# Shaping a nanobody against Daphnia apolipoprotein D

The target was apolipoprotein D from Daphnia, a member of the lipocalin family. Its binding site combined strands rich in aromatic and aliphatic side chains with loops bearing polar, acidic and hydrophobic residues. All structures and binding effects were computed rather than measured.

Target sequence: MRQQYRGTSAFSCFVCLLILCVTKQSVKTQVAFDAVCPDVNVVQNFDAQKYSGVWFEIESYPGMIDEFDICVSLNYTMQTDGNLQVSSSWFNTSSKVHESIQGSVRLINPSLGAKLLVTFPTSPVSQSMSTDGNFWLLETDYVNYSIVFLCLPVGSNISFQYLSYLSRERFPFAAGLNFIHQRMESLGLDRTFLKPNDQINCPFN

Starting nanobody: QLQLVESGGGLVQAGGSMRLSCAASRNIFVPVMGWHRQAPGKQRELVAKIFLGDTDYADSVKGRFTISRDNTKNTVYLQMNSLKVEDTAVYYCAATLFPFSRDYWGQGTQVTVSS

Structure prediction before any mutation:
Amino acid sequence: MRQQYRGTSAFSCFVCLLILCVTKQSVKTQVAFDAVCPDVNVVQNFDAQKYSGVWFEIESYPGMIDEFDICVSLNYTMQTDGNLQVSSSWFNTSSKVHESIQGSVRLINPSLGAKLLVTFPTSPVSQSMSTDGNFWLLETDYVNYSIVFLCLPVGSNISFQYLSYLSRERFPFAAGLNFIHQRMESLGLDRTFLKPNDQINCPFN
Amino acid sequence: QLQLVESGGGLVQAGGSMRLSCAASRNIFVPVMGWHRQAPGKQRELVAKIFLGDTDYADSVKGRFTISRDNTKNTVYLQMNSLKVEDTAVYYCAATLFPFSRDYWGQGTQVTVSS
Repeated sequence: MRQQYRGTSAFSCFVCLLILCVTKQSVKTQVAFDAVCPDVNVVQNFDAQKYSGVWFEIESYPGMIDEFDICVSLNYTMQTDGNLQVSSSWFNTSSKVHESIQGSVRLINPSLGAKLLVTFPTSPVSQSMSTDGNFWLLETDYVNYSIVFLCLPVGSNISFQYLSYLSRERFPFAAGLNFIHQRMESLGLDRTFLKPNDQINCPFN
Repeated sequence: QLQLVESGGGLVQAGGSMRLSCAASRNIFVPVMGWHRQAPGKQRELVAKIFLGDTDYADSVKGRFTISRDNTKNTVYLQMNSLKVEDTAVYYCAATLFPFSRDYWGQGTQVTVSS
């Protein structure tokens, strides 16, 4: 009887070790999925000129350490070669500063649709993370909404996924949000991990 | 904020070996970690990077350098063998986090290979 007491304690420690291994995957932000990158359709005949301009991030999956970033916007600018540049901007509520990063956006293979490669020329670390593009434009009407998907495979059945709803308007109508959620579900994506991006409390600077 | 701390640099004779280490300051999984170097008067260049188990090396170091990582310590290593004078540089640890490609850099560590 007393040795089973100690066996119970050893069992608890063993279970804690197994939980820690599993929860290390589960304790990470909602970006880690027990799934490979999904095979999803992307926009065909992508029109960079129509896509240019400002998009506001309305909802997204959480990032790894960007829970302090609000008022996220992306400004796409058409280059003379037909590619885009992107300025991604946000307010960091922890440091109380506006931050931004500049990137280049190009189409990897026109026959595969809008599987875009976003690279950051001032950031050589990220430039070759994917040969299939790292910015998949799943659906857009160019004038109101855009559904964007990023996926990094991290194992045989694990991936980091980032789903984003972008809007031309900072405050889209609620009926539009329900429409976007239905579109995401019809594409096989899980909207339940989406978190709203705060577009209300945006400091002017 | 994520900070990267390099260690292991110094002086070594040509043909020798050296191991660099880089530890991340936060207990989070860092998807992409790697090493870049900058020789005097040259631009900074990729040496090696690792994404999970997938590795990528500059042509000039293939077969001589090995990148590896210990996910339990959030540490990346660069084992440098058969060192050449041309490998003399400041070596920088670098990392990026998903989904934004925001880069984090260490302060750098000097590696000097004497003939």

Numbering runs sequentially along each chain, and residues belong to the nanobody unless marked as the target's. Each variant was built on the working design, the best found up to that point.

## Aromatic residues in CDR1 and CDR3

The first variant combined F29T and A94Y. F29 in CDR1 had rested against target F160, and A94 in CDR3 against target V125. Predicted binding was worse than for the starting design, and no reliable pose emerged. Either the lost ring or crowding near target V125 could have been responsible.

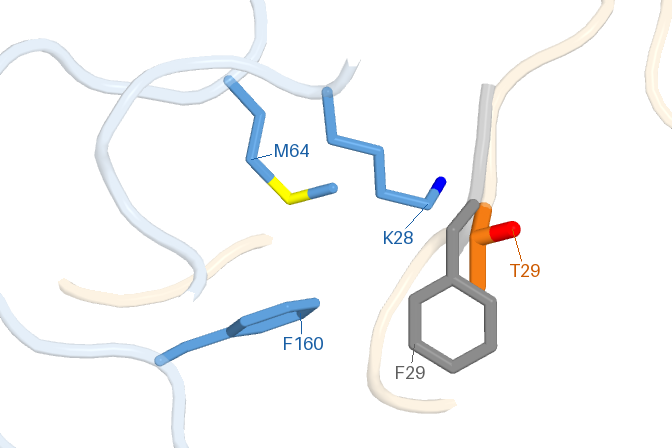
F29T laid onto the earlier design's pose, with the old side chain gray, the new one orange and target K28, M64 and F160 blue. Here and below, any dashes link polar atoms that lie close in one sampled model; the text goes by what most predictions agree on, which may be fewer bonds.

F29H replaced the same ring, alongside Y104S at a CDR3 position with no steady target contact. The pair was a large predicted step backward. The complex could not be placed with confidence, leaving the cause unresolved.

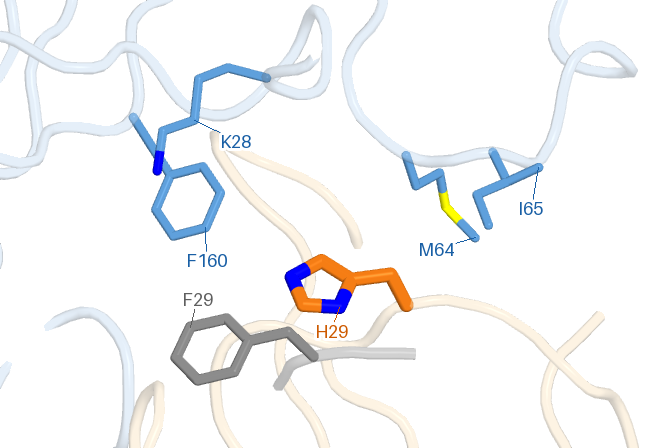
F29H with target K28, M64, I65 and F160.

Y104L was next paired with F98Y, which added a hydroxyl to a CDR3 ring lying against target L150, L152 and F160. Modeling suggested much looser binding, again without a dependable pose. Both variants lacking Y104 had fared badly, hinting at a role in supporting the loop.

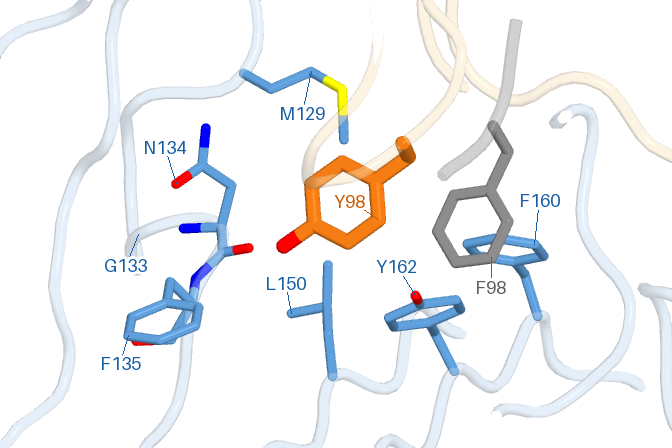
F98Y with target N134, L150, F160 and Y162.

## CDR2 and the tip of CDR3

F51E and L52G removed two hydrophobic CDR2 side chains, which had touched target L152 and V154, respectively. Predicted binding was far better, and this variant became the working design.

E51 hydrogen-bonded to target S128 and the backbone of target M129, while G52 only grazed the surface. Nearby, K49 gained a hydrogen bond to the backbone of target Q127, and G53 formed a backbone-to-backbone bond with target P153. Glutamate probably suited the polar loop, and glycine may have let CDR2 settle closer, although neither edit was tested alone.

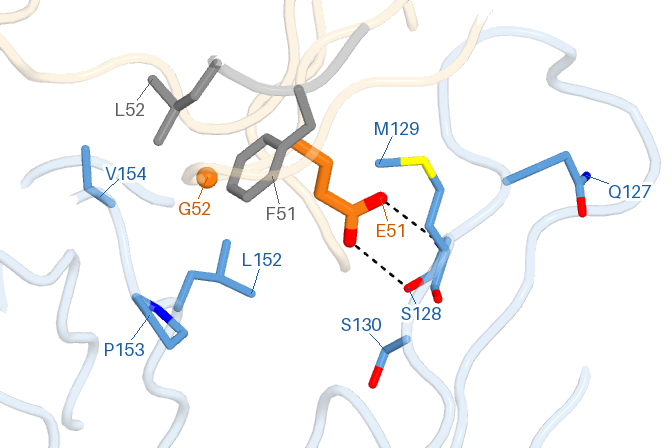
F51E and L52G with target Q127 to S130 and L152 to V154.

E51S shortened that hydrogen-bonding glutamate, and P99A replaced a CDR3 proline that had brushed target F120 and N134. In computed binding, the variant fell far behind the working design. S51 still touched target M129 but made neither hydrogen bond, and the G53 backbone bond disappeared. Serine was perhaps too short, while alanine may have made CDR3 floppier.

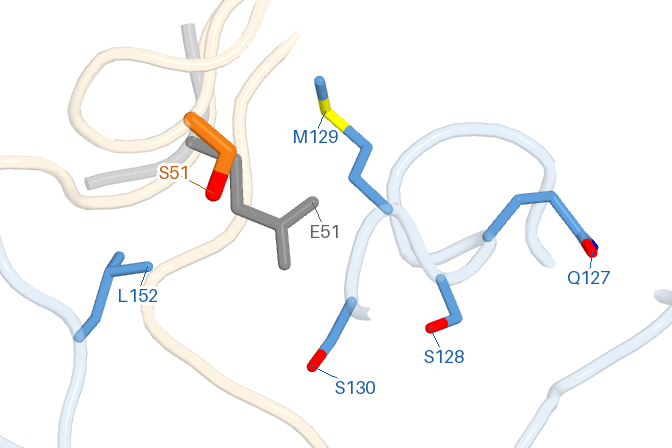
E51S with target S128, M129 and L152.

E51H exchanged the glutamate for a ring, while F100V shrank a CDR3 residue nestled against target L74, S88 and F135. The modeled complex suggested much weaker binding. H51 lay against target M129 without the hydrogen bonds, and V100 met target I65 and W90 instead of the former partners. Both lost polar bonds and poorer filling of the pocket plausibly contributed.

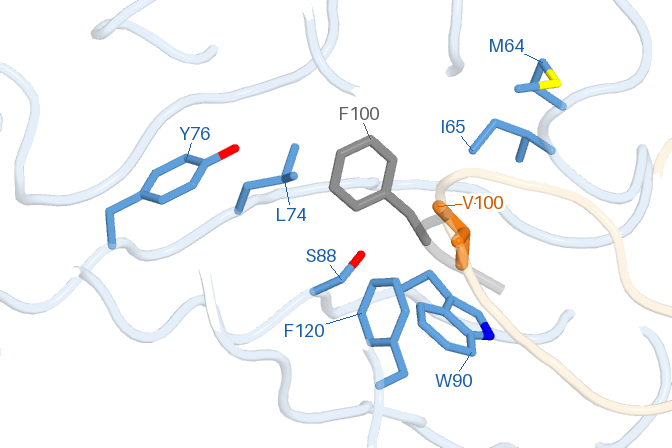
F100V with target I65, L74, S88 and W90.

F98Y and F100Y kept both rings aromatic. F98 had by then been lying against target S128, N134 and L150, and F100 against target L74, S88 and F135. Predicted binding was about equivalent, so the edits were not adopted. Y98 hydrogen-bonded to target S128 and N134, and Y100 retained target L74 and F135 among its neighbors. The new bonds may only have repaid the cost of burying hydroxyls. This tolerance also cast suspicion on Y104L in the earlier F98Y variant, though the backgrounds differed.

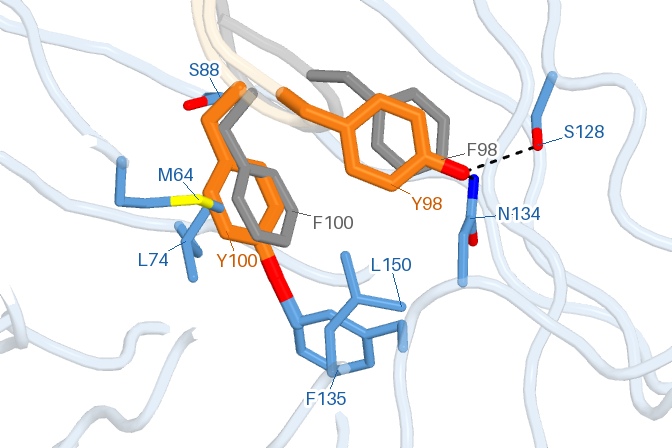
F98Y and F100Y with target L74, S128, N134, F135 and L150.

## CDR1 and the flanks of the interface

V30G removed a CDR1 side chain with no steady target contact, and T55W enlarged a CDR2 residue that had grazed target M129. The pair was a predicted improvement and joined the working design. G30 only brushed target Y162, and W55 scarcely touched target M129, so direct contacts did not explain the gain. Framework residues Q1, H36 and R69 picked up target F68, P124 and F160, respectively, while CDR1 lost some contacts, suggesting that the nanobody had shifted its seating.

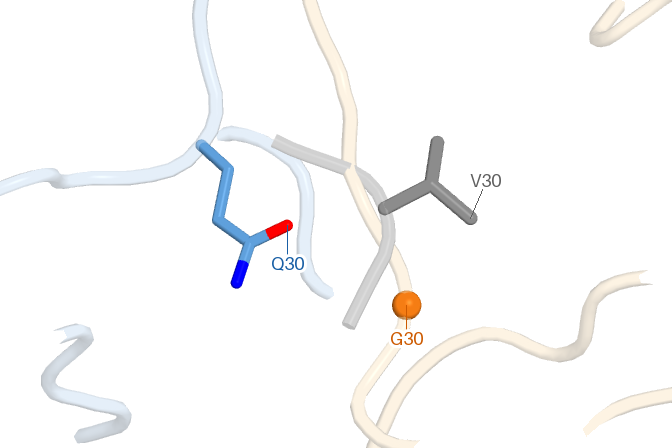
V30G with target Q30.

G30D placed a charge where glycine had skimmed target Y162. It came with F98I, at a residue that now touched target M64, L150 and Y162 and shared a backbone hydrogen bond with that methionine. Modeling indicated far looser binding and gave no trustworthy pose. Aspartate may have disturbed CDR1, or branched isoleucine may have fitted poorly in place of a flat ring.

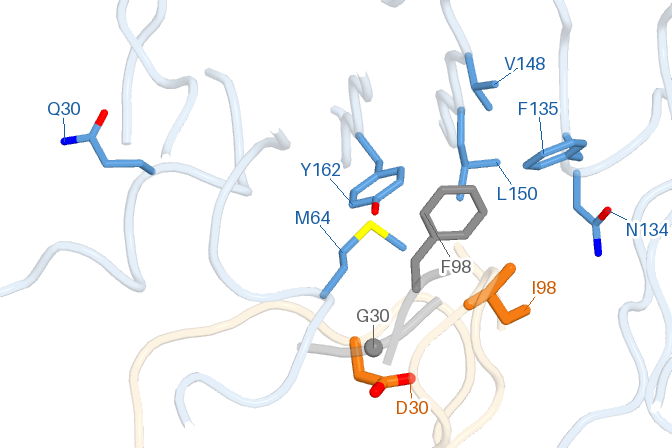
F98I and G30D with target Q30, M64, L150 and Y162.

E51Y replaced the glutamate bonded to target S128 and M129, while S101T altered a CDR3 residue lightly touching target W90 and I101. Computed binding was judged far worse. Y51 lay against target L152, as the original phenylalanine had, and T101 remained peripheral. The lost hydrogen bonds probably outweighed a new salt bridge between R102 and target D66.

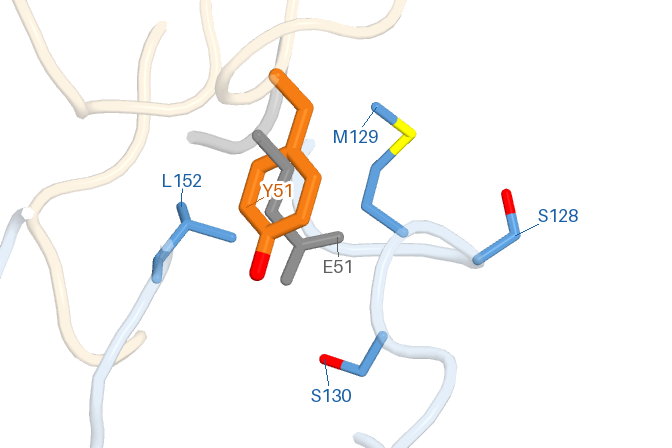
E51Y with target S128, M129, S130 and L152.

F29K and F98T removed two rings, the first from against target Q30 and F160, the second from against target M64, L150 and Y162. This was a large predicted setback. K29 kept only target F160, and T98 no longer reached target L150. These polar side chains likely covered the hydrophobic surface less well.

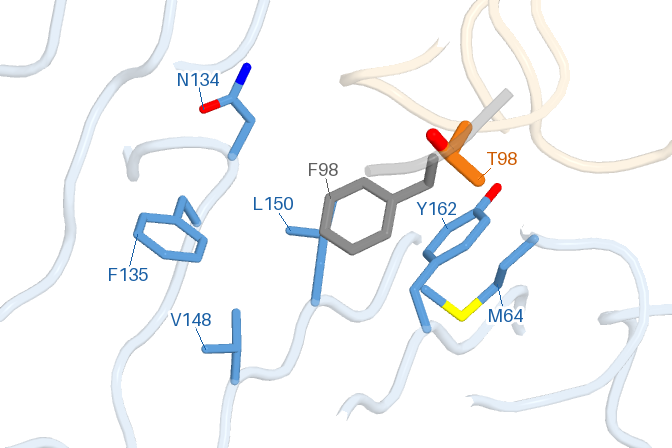
F98T with target M64, L150 and Y162.

## The sides of CDR3 and the start of CDR1

F29S removed the ring beside target Q30 and F160, while R102Q neutralized a CDR3 arginine that had formed salt bridges with target D69 and E99 and leaned on target W90. The model pointed to much weaker binding. S29 barely reached its neighbors. Q102 still touched target W90 and hydrogen-bonded to target E99, but both salt bridges were gone. Lost charge pairing and lost aromatic contact were both plausible causes.

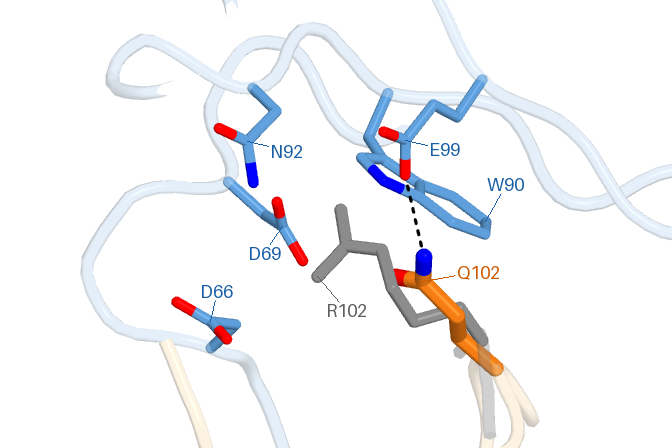
R102Q with target D69, W90 and E99.

R26L changed a CDR1 residue without a steady target partner, and L97F enlarged a CDR3 residue resting on target I65 and D66. Predicted binding was worse. F97 moved onto target M64, which F98 ceased to lie against, and L2 lost its hydrogen bond to target D66. The larger ring may have displaced its neighbors.

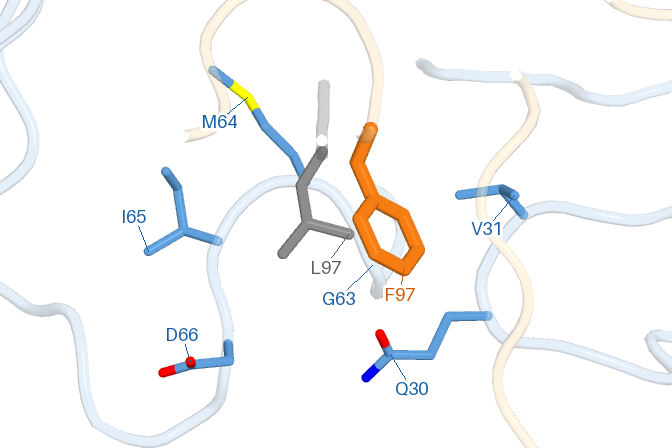
L97F with target M64, I65 and D66.

A95E and D103L altered the base of CDR3. A95 had grazed target V125, while D103 had touched that valine and hydrogen-bonded to target S123. In predicted binding, this was a large step backward, with no reliable pose. Glutamate may have been hard to bury beside valine, and leucine's side chain could not supply the hydrogen bond.

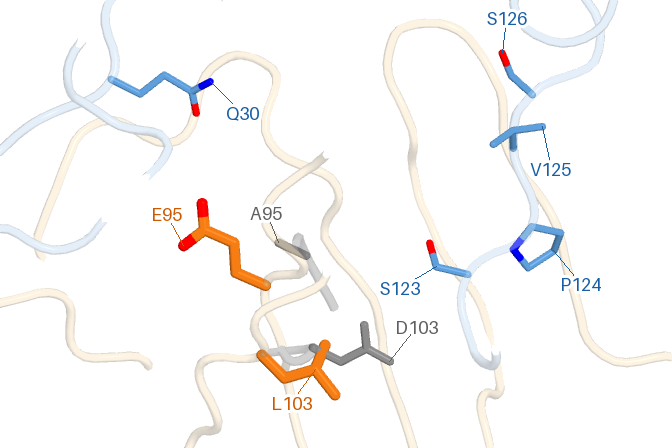
D103L and A95E with target S123, P124, V125 and S126.

N27Y and P31M both changed CDR1, where N27 had touched target T29 and P31 had skimmed target L152 and Y162. The modeled complex suggested far looser binding. Y27 kept its partner and M31 brushed target Q30, but L2, H36 and R69 lost contacts with the target. Removing proline or adding bulk may have reshaped the loop and tilted the nanobody.

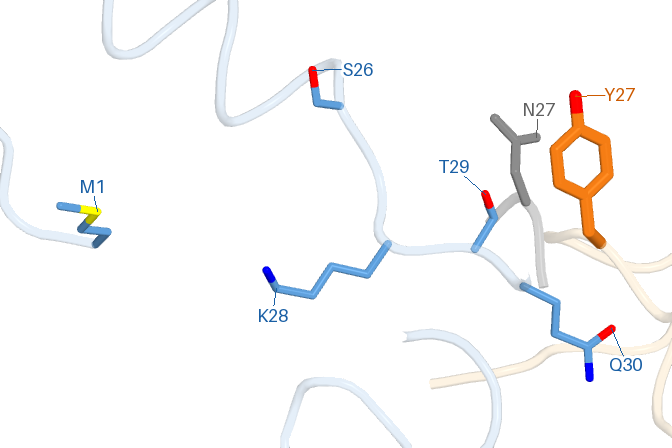
N27Y with target K28, T29 and Q30.

## The interface as a whole

The best design carried V30G, F51E, L52G and T55W. Its predicted binding was far better than that of the starting nanobody, and its interface was modeled with moderate confidence.

Final sequence: QLQLVESGGGLVQAGGSMRLSCAASRNIFGPVMGWHRQAPGKQRELVAKIEGGDWDYADSVKGRFTISRDNTKNTVYLQMNSLKVEDTAVYYCAATLFPFSRDYWGQGTQVTVSS

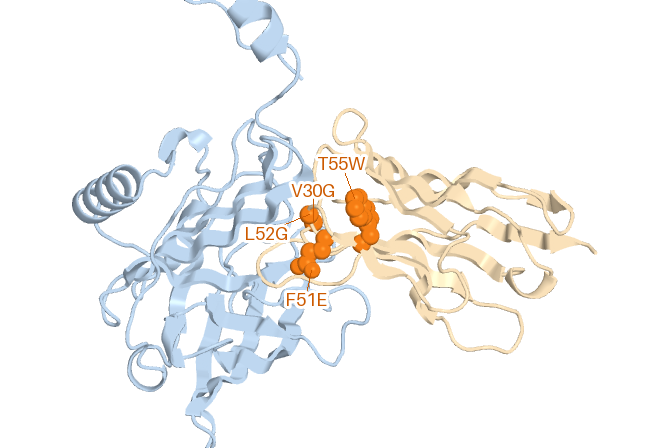
The final complex, with the target pale blue, the nanobody pale orange and the side chains that differ from the start as orange spheres.

Because edits came in pairs, preferences at single positions remained inferences. The predictions favored aromatic rings on the target's hydrophobic strands: F29 against target F160, F98 against target L150 and Y162, and F100 near target L74 and F135. Tyrosines were tolerated together at 98 and 100. Around this core, they favored matched polar partners: E51 for target S128 and the M129 backbone, R102 for target D69 and E99, and D103 for target S123. Y104 ultimately hydrogen-bonded to target D66.

Glycines at 30 and 52, tryptophan at 55, prolines at 31 and 99 and leucine at 97 accompanied the best predicted fit. The predictions disfavored variants that shrank the core rings, replaced Y104, removed the charges at 51, 102 or 103, or put bulk or charge in place of the alanines facing target V125.